Side-chain replacements in a minibinder against a DUF1823 protein

The target was a DUF1823 domain-containing protein from Cyanobacteriota.

Target sequence: MGITITDELLWAILKDELSDAEANALVWQALGYVWDEAQSCWKTDLVAPEWRQDYPEPPDFIASRPATVKLTRSIPAPYKQLLKEELGFAGYSINELVPRKTRRATMTNWLLAYRRSQQD

Starting binder sequence: DEEEKKELKKVEKKVKKLLKKLVKDKKLSPEEVVEEIIEIIKEVSKKSAEYIVTVIKKFYEEYAGDKDMYELYDLLEFFTGGPPPFYLLFV

Co-folded model of the target and the binder:
């Protein structure tokens, strides 16, 4: 699956320049979810068994805390701080710390970890 | 001060309850606990926020080796941009 995850795209998520729907779609695509227009359903052939078992349809990672928790836990331990280490993300001020922003930051770090894994 | 002392006790009780649900009961995820701790920090004095850090640190030391406790620390560092305990002082 050949999505291109640029630093510009990742910062667009962090800066709220990408919508929730657009951010979700990137993670869905990276996980392997494909919308089948002809059958009006999600194809999960490329999705890992542990994801398709819990989510036969892709979840809203911003609205669903259980989905965000699973996503967070799927980030490999060496990559937990990758946004800070590679992009210089300095975290949020206390007034900015709301679930929508923190879940979008998790999705951003997950996407960066995904990009890193594609480069191996 | 009596009002300040009451707030510290309330805060300690709330935070300990969350941390016990994380490490003892395994009923809350680290993500859920982080979100709750952040909400508490937003509503209390800076002194009480600093005290929350000491309560979390005590649990971290008491439950050394607990994966969920380590993950809680990682998330707090990730969202606030600093290693414990300093990031809770920059509000």
């Amino acid at each position: 699956m050949g999505i291109t995850i640029t630093d510009e795209l990742l910062w667009a998520i962090l800066k709220d320049e990408l919508s929730d729907a657009e951010a979700n779609a990137l993670v869905w695509q990276a996980l392997g979810y494909v919308w089948d227009e002809a059958q009006s359903c999600w194809k999960t052939d490329l999705v890992a068994p542990e994801w398709r078992q819990d989510y036969p349809e892709p979840p809203d990672f911003i609205a669903s805390r259980p989905a965000t928790v699973k996503l967070t836990r799927s980030i490999p331990a060496p990559y937990k701080q990758l946004l800070k280490e590679e992009l210089g993300f300095a975290g949020y001020s206390i007034n900015e710390l709301v679930p929508r922003k923190t879940r979008r930051a998790t999705m951003t770090n997950w996407l960066l970890a995904y990009r890193r894994s594609q480069q191996d | 001060d009596e009002e300040e002392k009451k707030e510290l006790k309330k805060v300690e009780k709330k935070v300990k309850k969350l941390l016990k649900k994380l490490v003892k009961d395994k009923k809350l995820s680290p993500e859920e606990v982080v979100e709750e701790i952040i909400e508490i920090i937003k509503e209390v004095s800076k002194k009480s926020a600093e005290y929350i850090v000491t309560v979390i640190k005590k649990f971290y030391e008491e439950y050394a080796g607990d994966k969920d406790m380590y993950e809680l620390y990682d998330l707090l560092e990730f969202f606030t941009g600093g290693p414990p305990p300093f990031y809770l002082l920059f509000v």

All structures and changes in binding described here were predicted by computation, not measured.

1. Replacing binder Phe78 with Gln and Leu88 with Pro made the modelled interaction far stronger than in the starting design. In helix 4, Phe78 had rested against target Leu83, Phe89, Ala105 and Asn109. Gln78 still met Leu83 and Asn109, while hydrogen bonding to target Thr106 and, through its backbone, Gln81, so an amide appeared to suit this partly polar site. Loop position 88, previously without a lasting contact, gained a backbone hydrogen bond with target Ile94, and binder Glu71 gained a salt bridge to target Lys80. Either replacement could have contributed. This variant became the template, the best design so far and the basis for the next comparison.

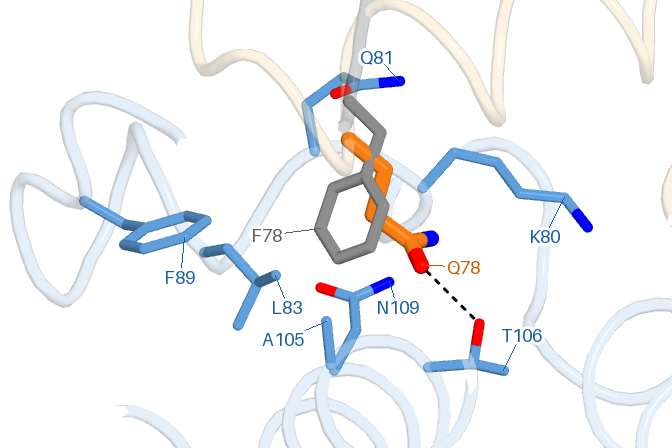
Phe78 to Gln, with the old side chain gray, the new one orange, and target residues including Gln81, Leu83, Thr106 and Asn109 blue. These views use one predicted model apiece and draw its polar contacts as dashes; the discussion ignores those that don't recur across predictions.

2. Glu32 to Tyr with Phe79 to Ser ranked far worse than the template, and the binder could not be placed reliably. Glu32 in helix 2 had formed a salt bridge with target Arg65. Phe79 in helix 4 had packed against target Thr102 and Ala105, with a backbone hydrogen bond to Tyr92. Losing the charge, the ring or both may have been responsible.

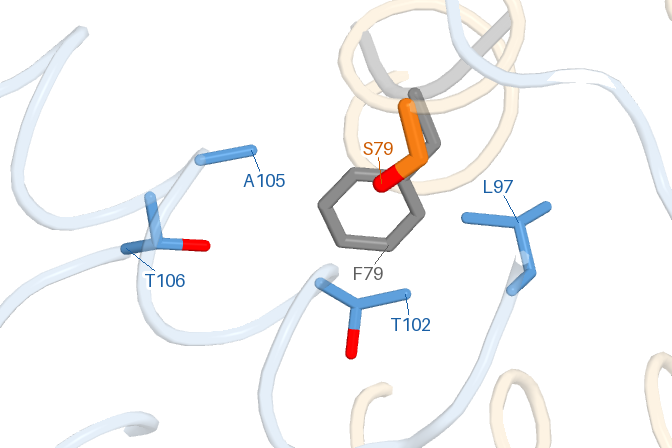
Phe79 to Ser beside target Leu97, Thr102, Ala105 and Thr106.

3. Ile41 to Val plus Leu75 to His gave a far poorer predicted binder, with no dependable pose. In the template, Ile41 in helix 2 touched target Ile94, and Leu75 in helix 4 touched target Thr72. Shortening one side chain and making the other polar plausibly disrupted this packing, though their effects could not be separated.

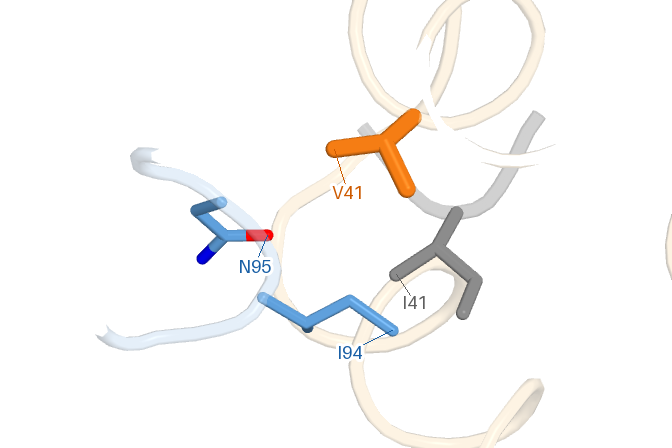
Ile41 to Val near target Ile94 and Asn95.

4. Leu75 to Phe, on its own, was expected to hurt greatly. No convincing bound arrangement emerged. Since phenylalanine is also hydrophobic, the space that leucine filled beside target Thr72 probably could not accommodate a larger, rigid ring.

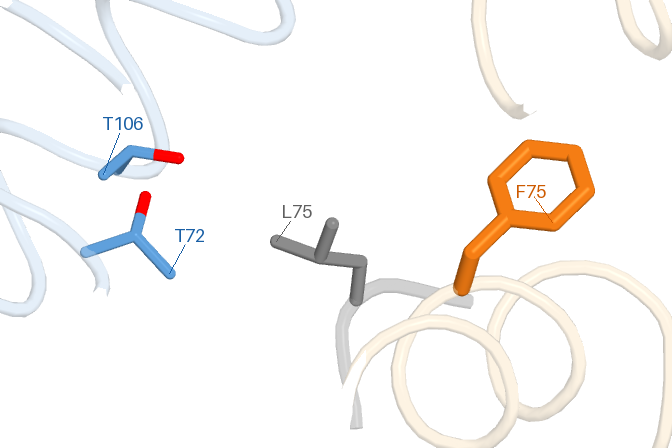
Leu75 to Phe, overlaid on the template's pose, with target Thr72 and Thr106.

5. With Glu39 to Lys, Gln78 to Lys and Leu89 to Phe, the modelled interaction got weaker. Position 39 in helix 2 had no persistent target contact in either form. Lys78 stayed against target Leu83 and Asn109 and hydrogen bonded to Asn109, but the bonds to Gln81 and Thr106 disappeared. Loop residue 89 went from grazing target Ile94 and Leu97 to resting on Leu97, while binder Asp74 lost contact with target Lys80. The altered bonding at 78 was one possible cause.

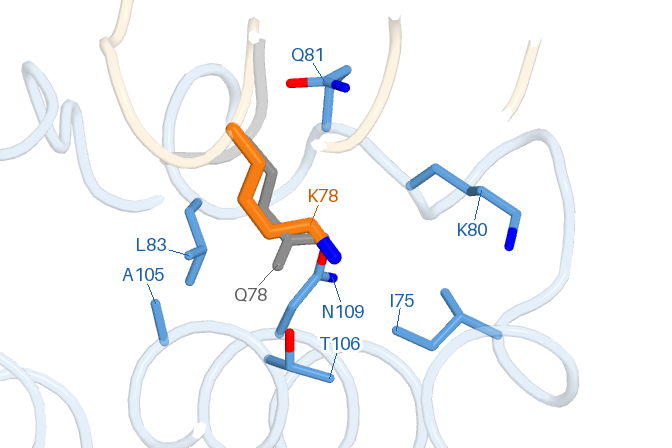
Gln78 to Lys among target Gln81, Leu83, Thr106 and Asn109.

6. The single replacement Phe79 to Met ranked far worse. Methionine preserved the backbone bond to target Tyr92 and the contact with Thr102, but touched Leu97 in place of Ala105. That modest change hardly explained so large a loss. Perhaps a flat, rigid ring filled this surface better than a flexible chain.

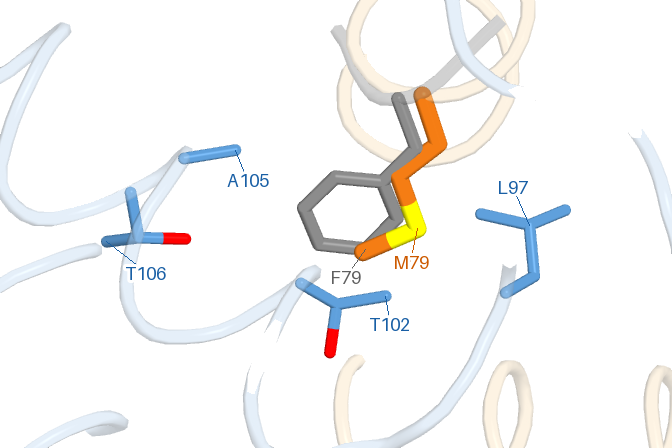
Phe79 to Met facing target Leu97, Thr102 and Ala105.

7. Combining Phe79 to Tyr, Gly81 to Ser and Pro83 to Leu produced a much poorer predicted binder whose placement was uncertain. In the template's loop, Gly81 had only brushed target Lys84, Phe89, Ala90 and Gly91, and Pro83 had no stable contact. The added hydroxyl at 79 may have fitted badly near target Thr102, or replacing glycine and proline may have changed the loop's shape.

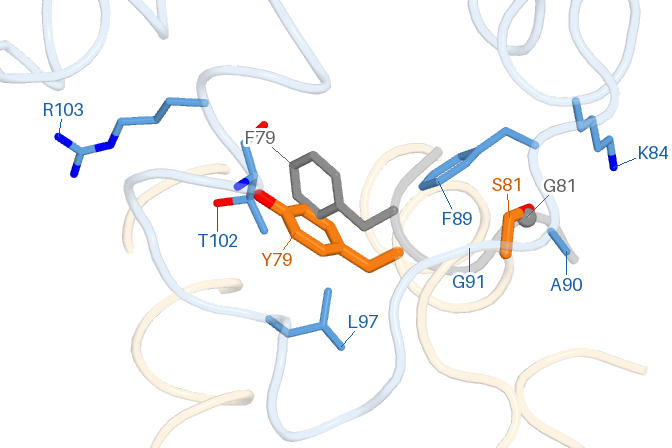
Phe79 to Tyr and Gly81 to Ser, overlaid on the template's pose, near target Lys84, Phe89, Gly91 and Thr102.

8. Gln78 to Phe, restoring the starting residue, made the modelled interaction far weaker. The ring lay against target Leu83, Ala105, Thr106 and Asn109, but the hydrogen bonds to Gln81 and Thr106 were gone. Binder Glu71 also lost target Thr72 and Lys80, and binder Glu31 lost target Arg65. Because Pro88 remained, this variant isolated the advantage of glutamine over phenylalanine, which may have come partly from letting neighboring residues settle against the target.

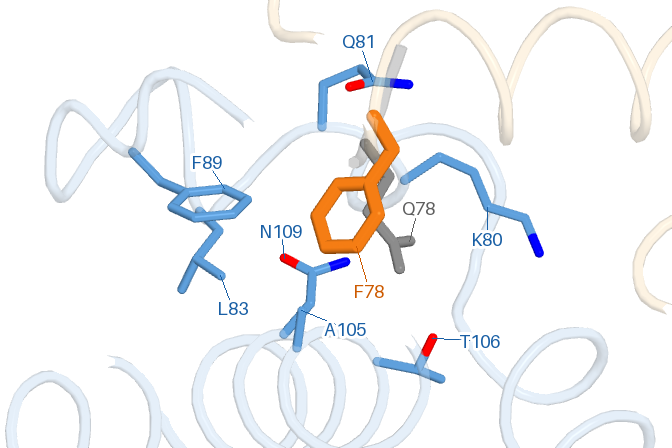
Gln78 to Phe with target Leu83, Ala105, Thr106 and Asn109.

9. Glu77 to Asp together with Phe79 to Ser was expected to hurt severely, and no trustworthy pose was found. Glu77 in helix 4 had touched target Gln81 and formed a salt bridge with Lys84. Aspartate keeps that charge but has less reach. Ser79 was shared with variant 2, which made the missing ring a likely contributor without isolating it.

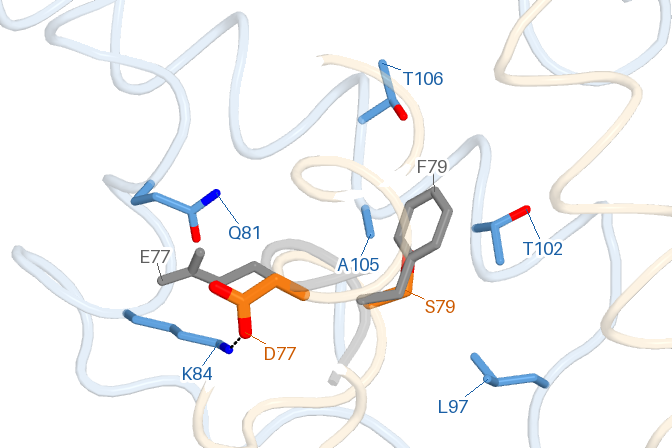
Phe79 to Ser and Glu77 to Asp beside target Gln81, Lys84, Thr102 and Ala105.

10. Asp74 to Gln gave a better predicted binder. This helix 4 position kept its packing against target Lys80 and its backbone bond to Gln81, and added a side-chain hydrogen bond to Gln81. Binder Gln78 also picked up a hydrogen bond to target Asn109. The longer, neutral amide probably reached a partner that aspartate could not, and the variant became the new template.

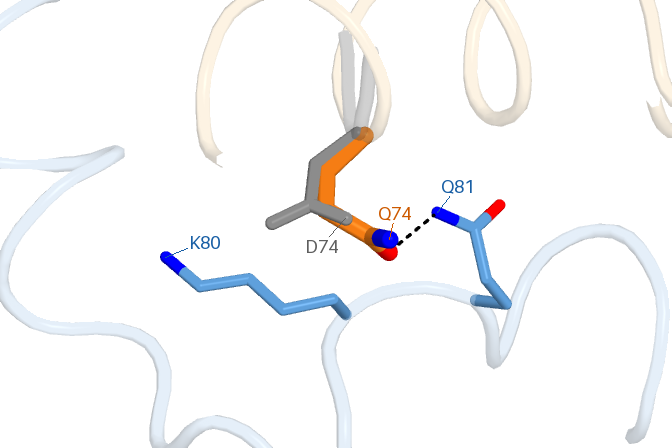
Asp74 to Gln next to target Lys80 and Gln81.

11. Glu77 to Tyr ranked far worse than that template. Tyrosine lay against target Gln81 and Lys84 and bonded to Lys84 through its backbone, but the salt bridge was lost. Next door, binder Gln78 gave up its bonds to target Gln81 and Thr106 and its packing against Asn109. The new contacts apparently did not repay the missing charge and the disturbed neighbor.

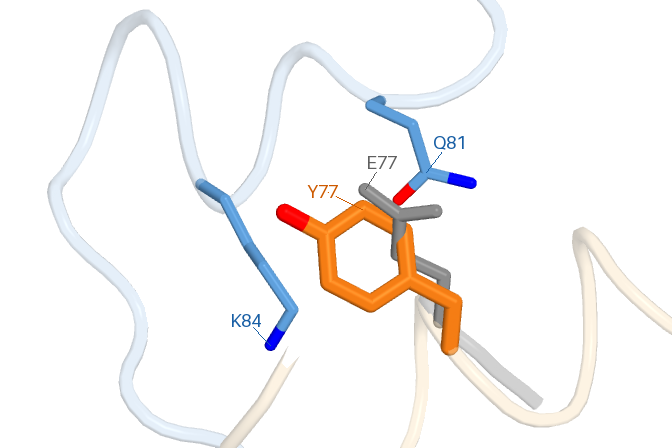
Glu77 to Tyr alongside target Gln81 and Lys84.

12. After Ile41 to Met and Glu71 to His, the modelled interaction was much weaker. Met41 still touched target Ile94. In helix 4, however, His71 only skimmed the surface where glutamate had packed against target Thr72 and paired with Lys80. More distant contacts also went, including binder Pro88's backbone bond with target Ile94. The lost salt bridge was a plausible cause, although methionine could have contributed.

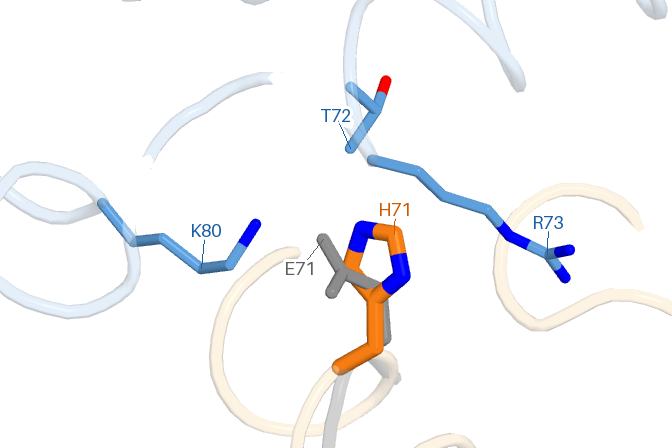
Glu71 to His near target Thr72, Arg73 and Lys80.

13. Ser29 to Ile, Glu77 to Lys and Phe79 to Lys yielded a far poorer predicted binder that could not be positioned with confidence. Loop residue Ser29 had contacted target Val69. In the template's arrangement, Lys77 would face the like charge of target Lys84, and Lys79 would bring a charge to where the ring had met target Leu97, Thr102 and Ala105. Either mismatch could have been costly.

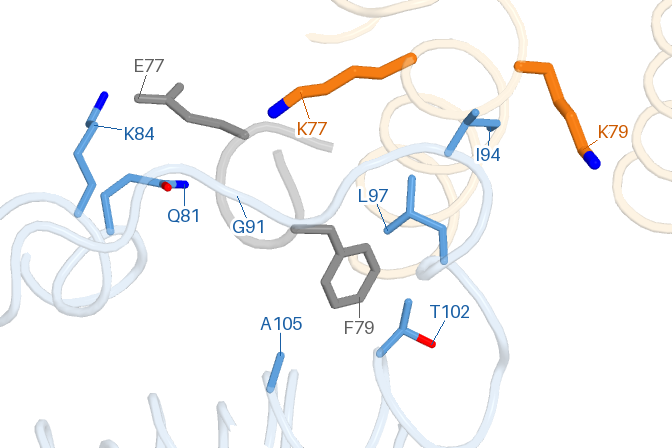
Phe79 to Lys and Glu77 to Lys, overlaid on the template's pose, with target Gln81, Lys84, Leu97 and Thr102.

14. Gln78 to Val ranked worse. Valine retained only the contact with target Leu83, and the hydrogen bonds to Gln81, Thr106 and Asn109 vanished. A short, nonpolar side chain seemed unable to span this site, and valine's branching near the backbone is also generally unfavorable in a helix.

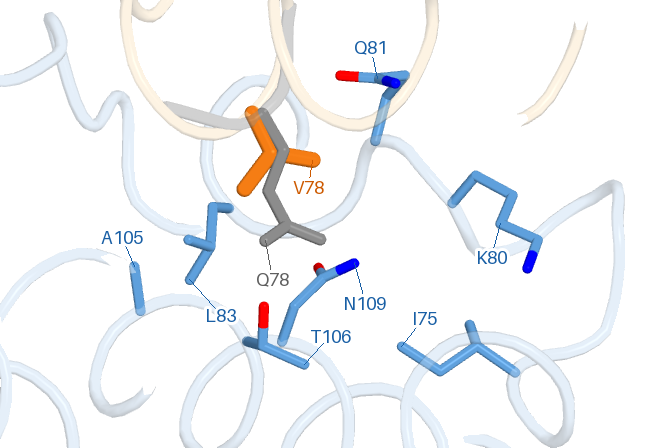
Gln78 to Val among target Gln81, Leu83, Thr106 and Asn109.

15. Leu75 to Asp, Gln78 to Leu and Gly81 to Pro were together expected to hurt greatly. Position 75 traded packing against target Thr72 for a salt bridge with Lys80. Leu78 touched target Leu83 and Asn109 without glutamine's hydrogen bonds, and Pro81 leaned on target Tyr92. The binder shifted, with its Glu31 pairing with target Arg73 and losing a hydrogen bond to Thr72. The new salt bridges apparently could not offset the lost contacts or a stiffer loop.

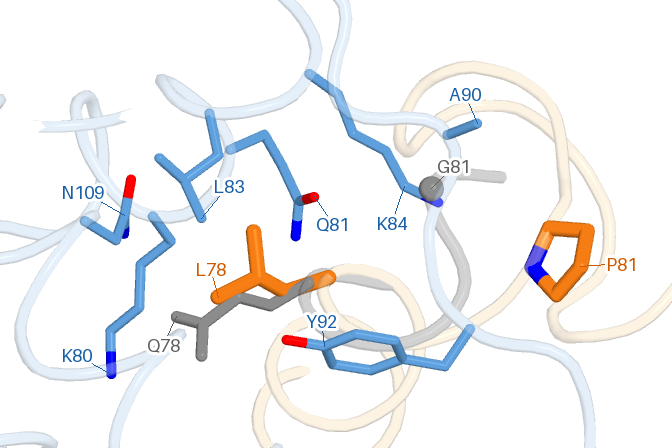
Gln78 to Leu and Gly81 to Pro beside target Leu83, Tyr92 and Asn109.

16. Lys42 to Ser, Gln78 to Leu and Thr80 to Ile made the modelled interaction stronger. In helix 2, Lys42 had touched target Ile94 and bonded to the Leu97 backbone, whereas Ser42 sat against Val98. Leu78 gave up glutamine's hydrogen bonds and packed against target Gln81 and Leu83. Loop position 80, scarcely engaged before, now met target Leu97 and bonded through its backbone to Lys84. The binder shifted here too, bringing its Ser29 and Glu31 onto target Arg73. Added hydrophobic packing may have compensated for the lost bonds, but no replacement could be credited alone. All three were carried forward.

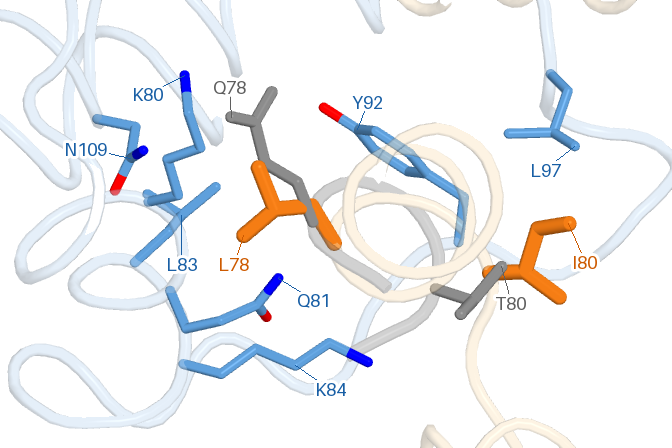
Gln78 to Leu and Thr80 to Ile with target Gln81, Leu83, Lys84 and Leu97.

Variant 16 was the best overall and ranked far better than the start, with a confidently predicted interface. It carried Lys42 to Ser, Asp74 to Gln, Phe78 to Leu, Thr80 to Ile and Leu88 to Pro.

Final binder sequence: DEEEKKELKKVEKKVKKLLKKLVKDKKLSPEEVVEEIIEIISEVSKKSAEYIVTVIKKFYEEYAGDKDMYELYQLLELFIGGPPPFYPLFV

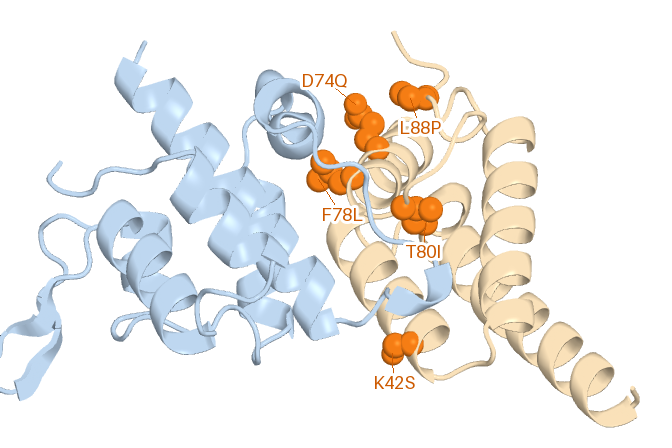
The whole final complex, with the target pale blue, the binder pale orange and side chains that differ from the start as orange spheres.

The predictions favored a binder that gripped this target with helix 2, helix 4 and the loop after it. In the final model, helix 2 offered the acidic Glu31, Glu35, Glu36 and Glu39 to target Arg65, Arg73 and Arg103, while binder Ile38, Ile41 and Ile80 gathered around target Leu97. In helix 4, the favored side chains were a phenylalanine at 79 against target Thr102 and Ala105, a leucine at 75 against Thr72, and a glutamine at 74 beside Gln81. Glutamate was preferred at binder position 77 and, less certainly, at 71, although neither kept its salt bridge in the final pose. Position 78 did better with glutamine than with phenylalanine or valine, while leucine was part of a gain only alongside Ser42 and Ile80 in a shifted pose.

The predictions argued against replacing Phe79, since every variant that did so ranked far worse, and against aromatic rings at binder positions 75, 77 and 78. They favored hydrophobic side chains of a fitting size and shape, bordered by polar ones long enough to reach their partners.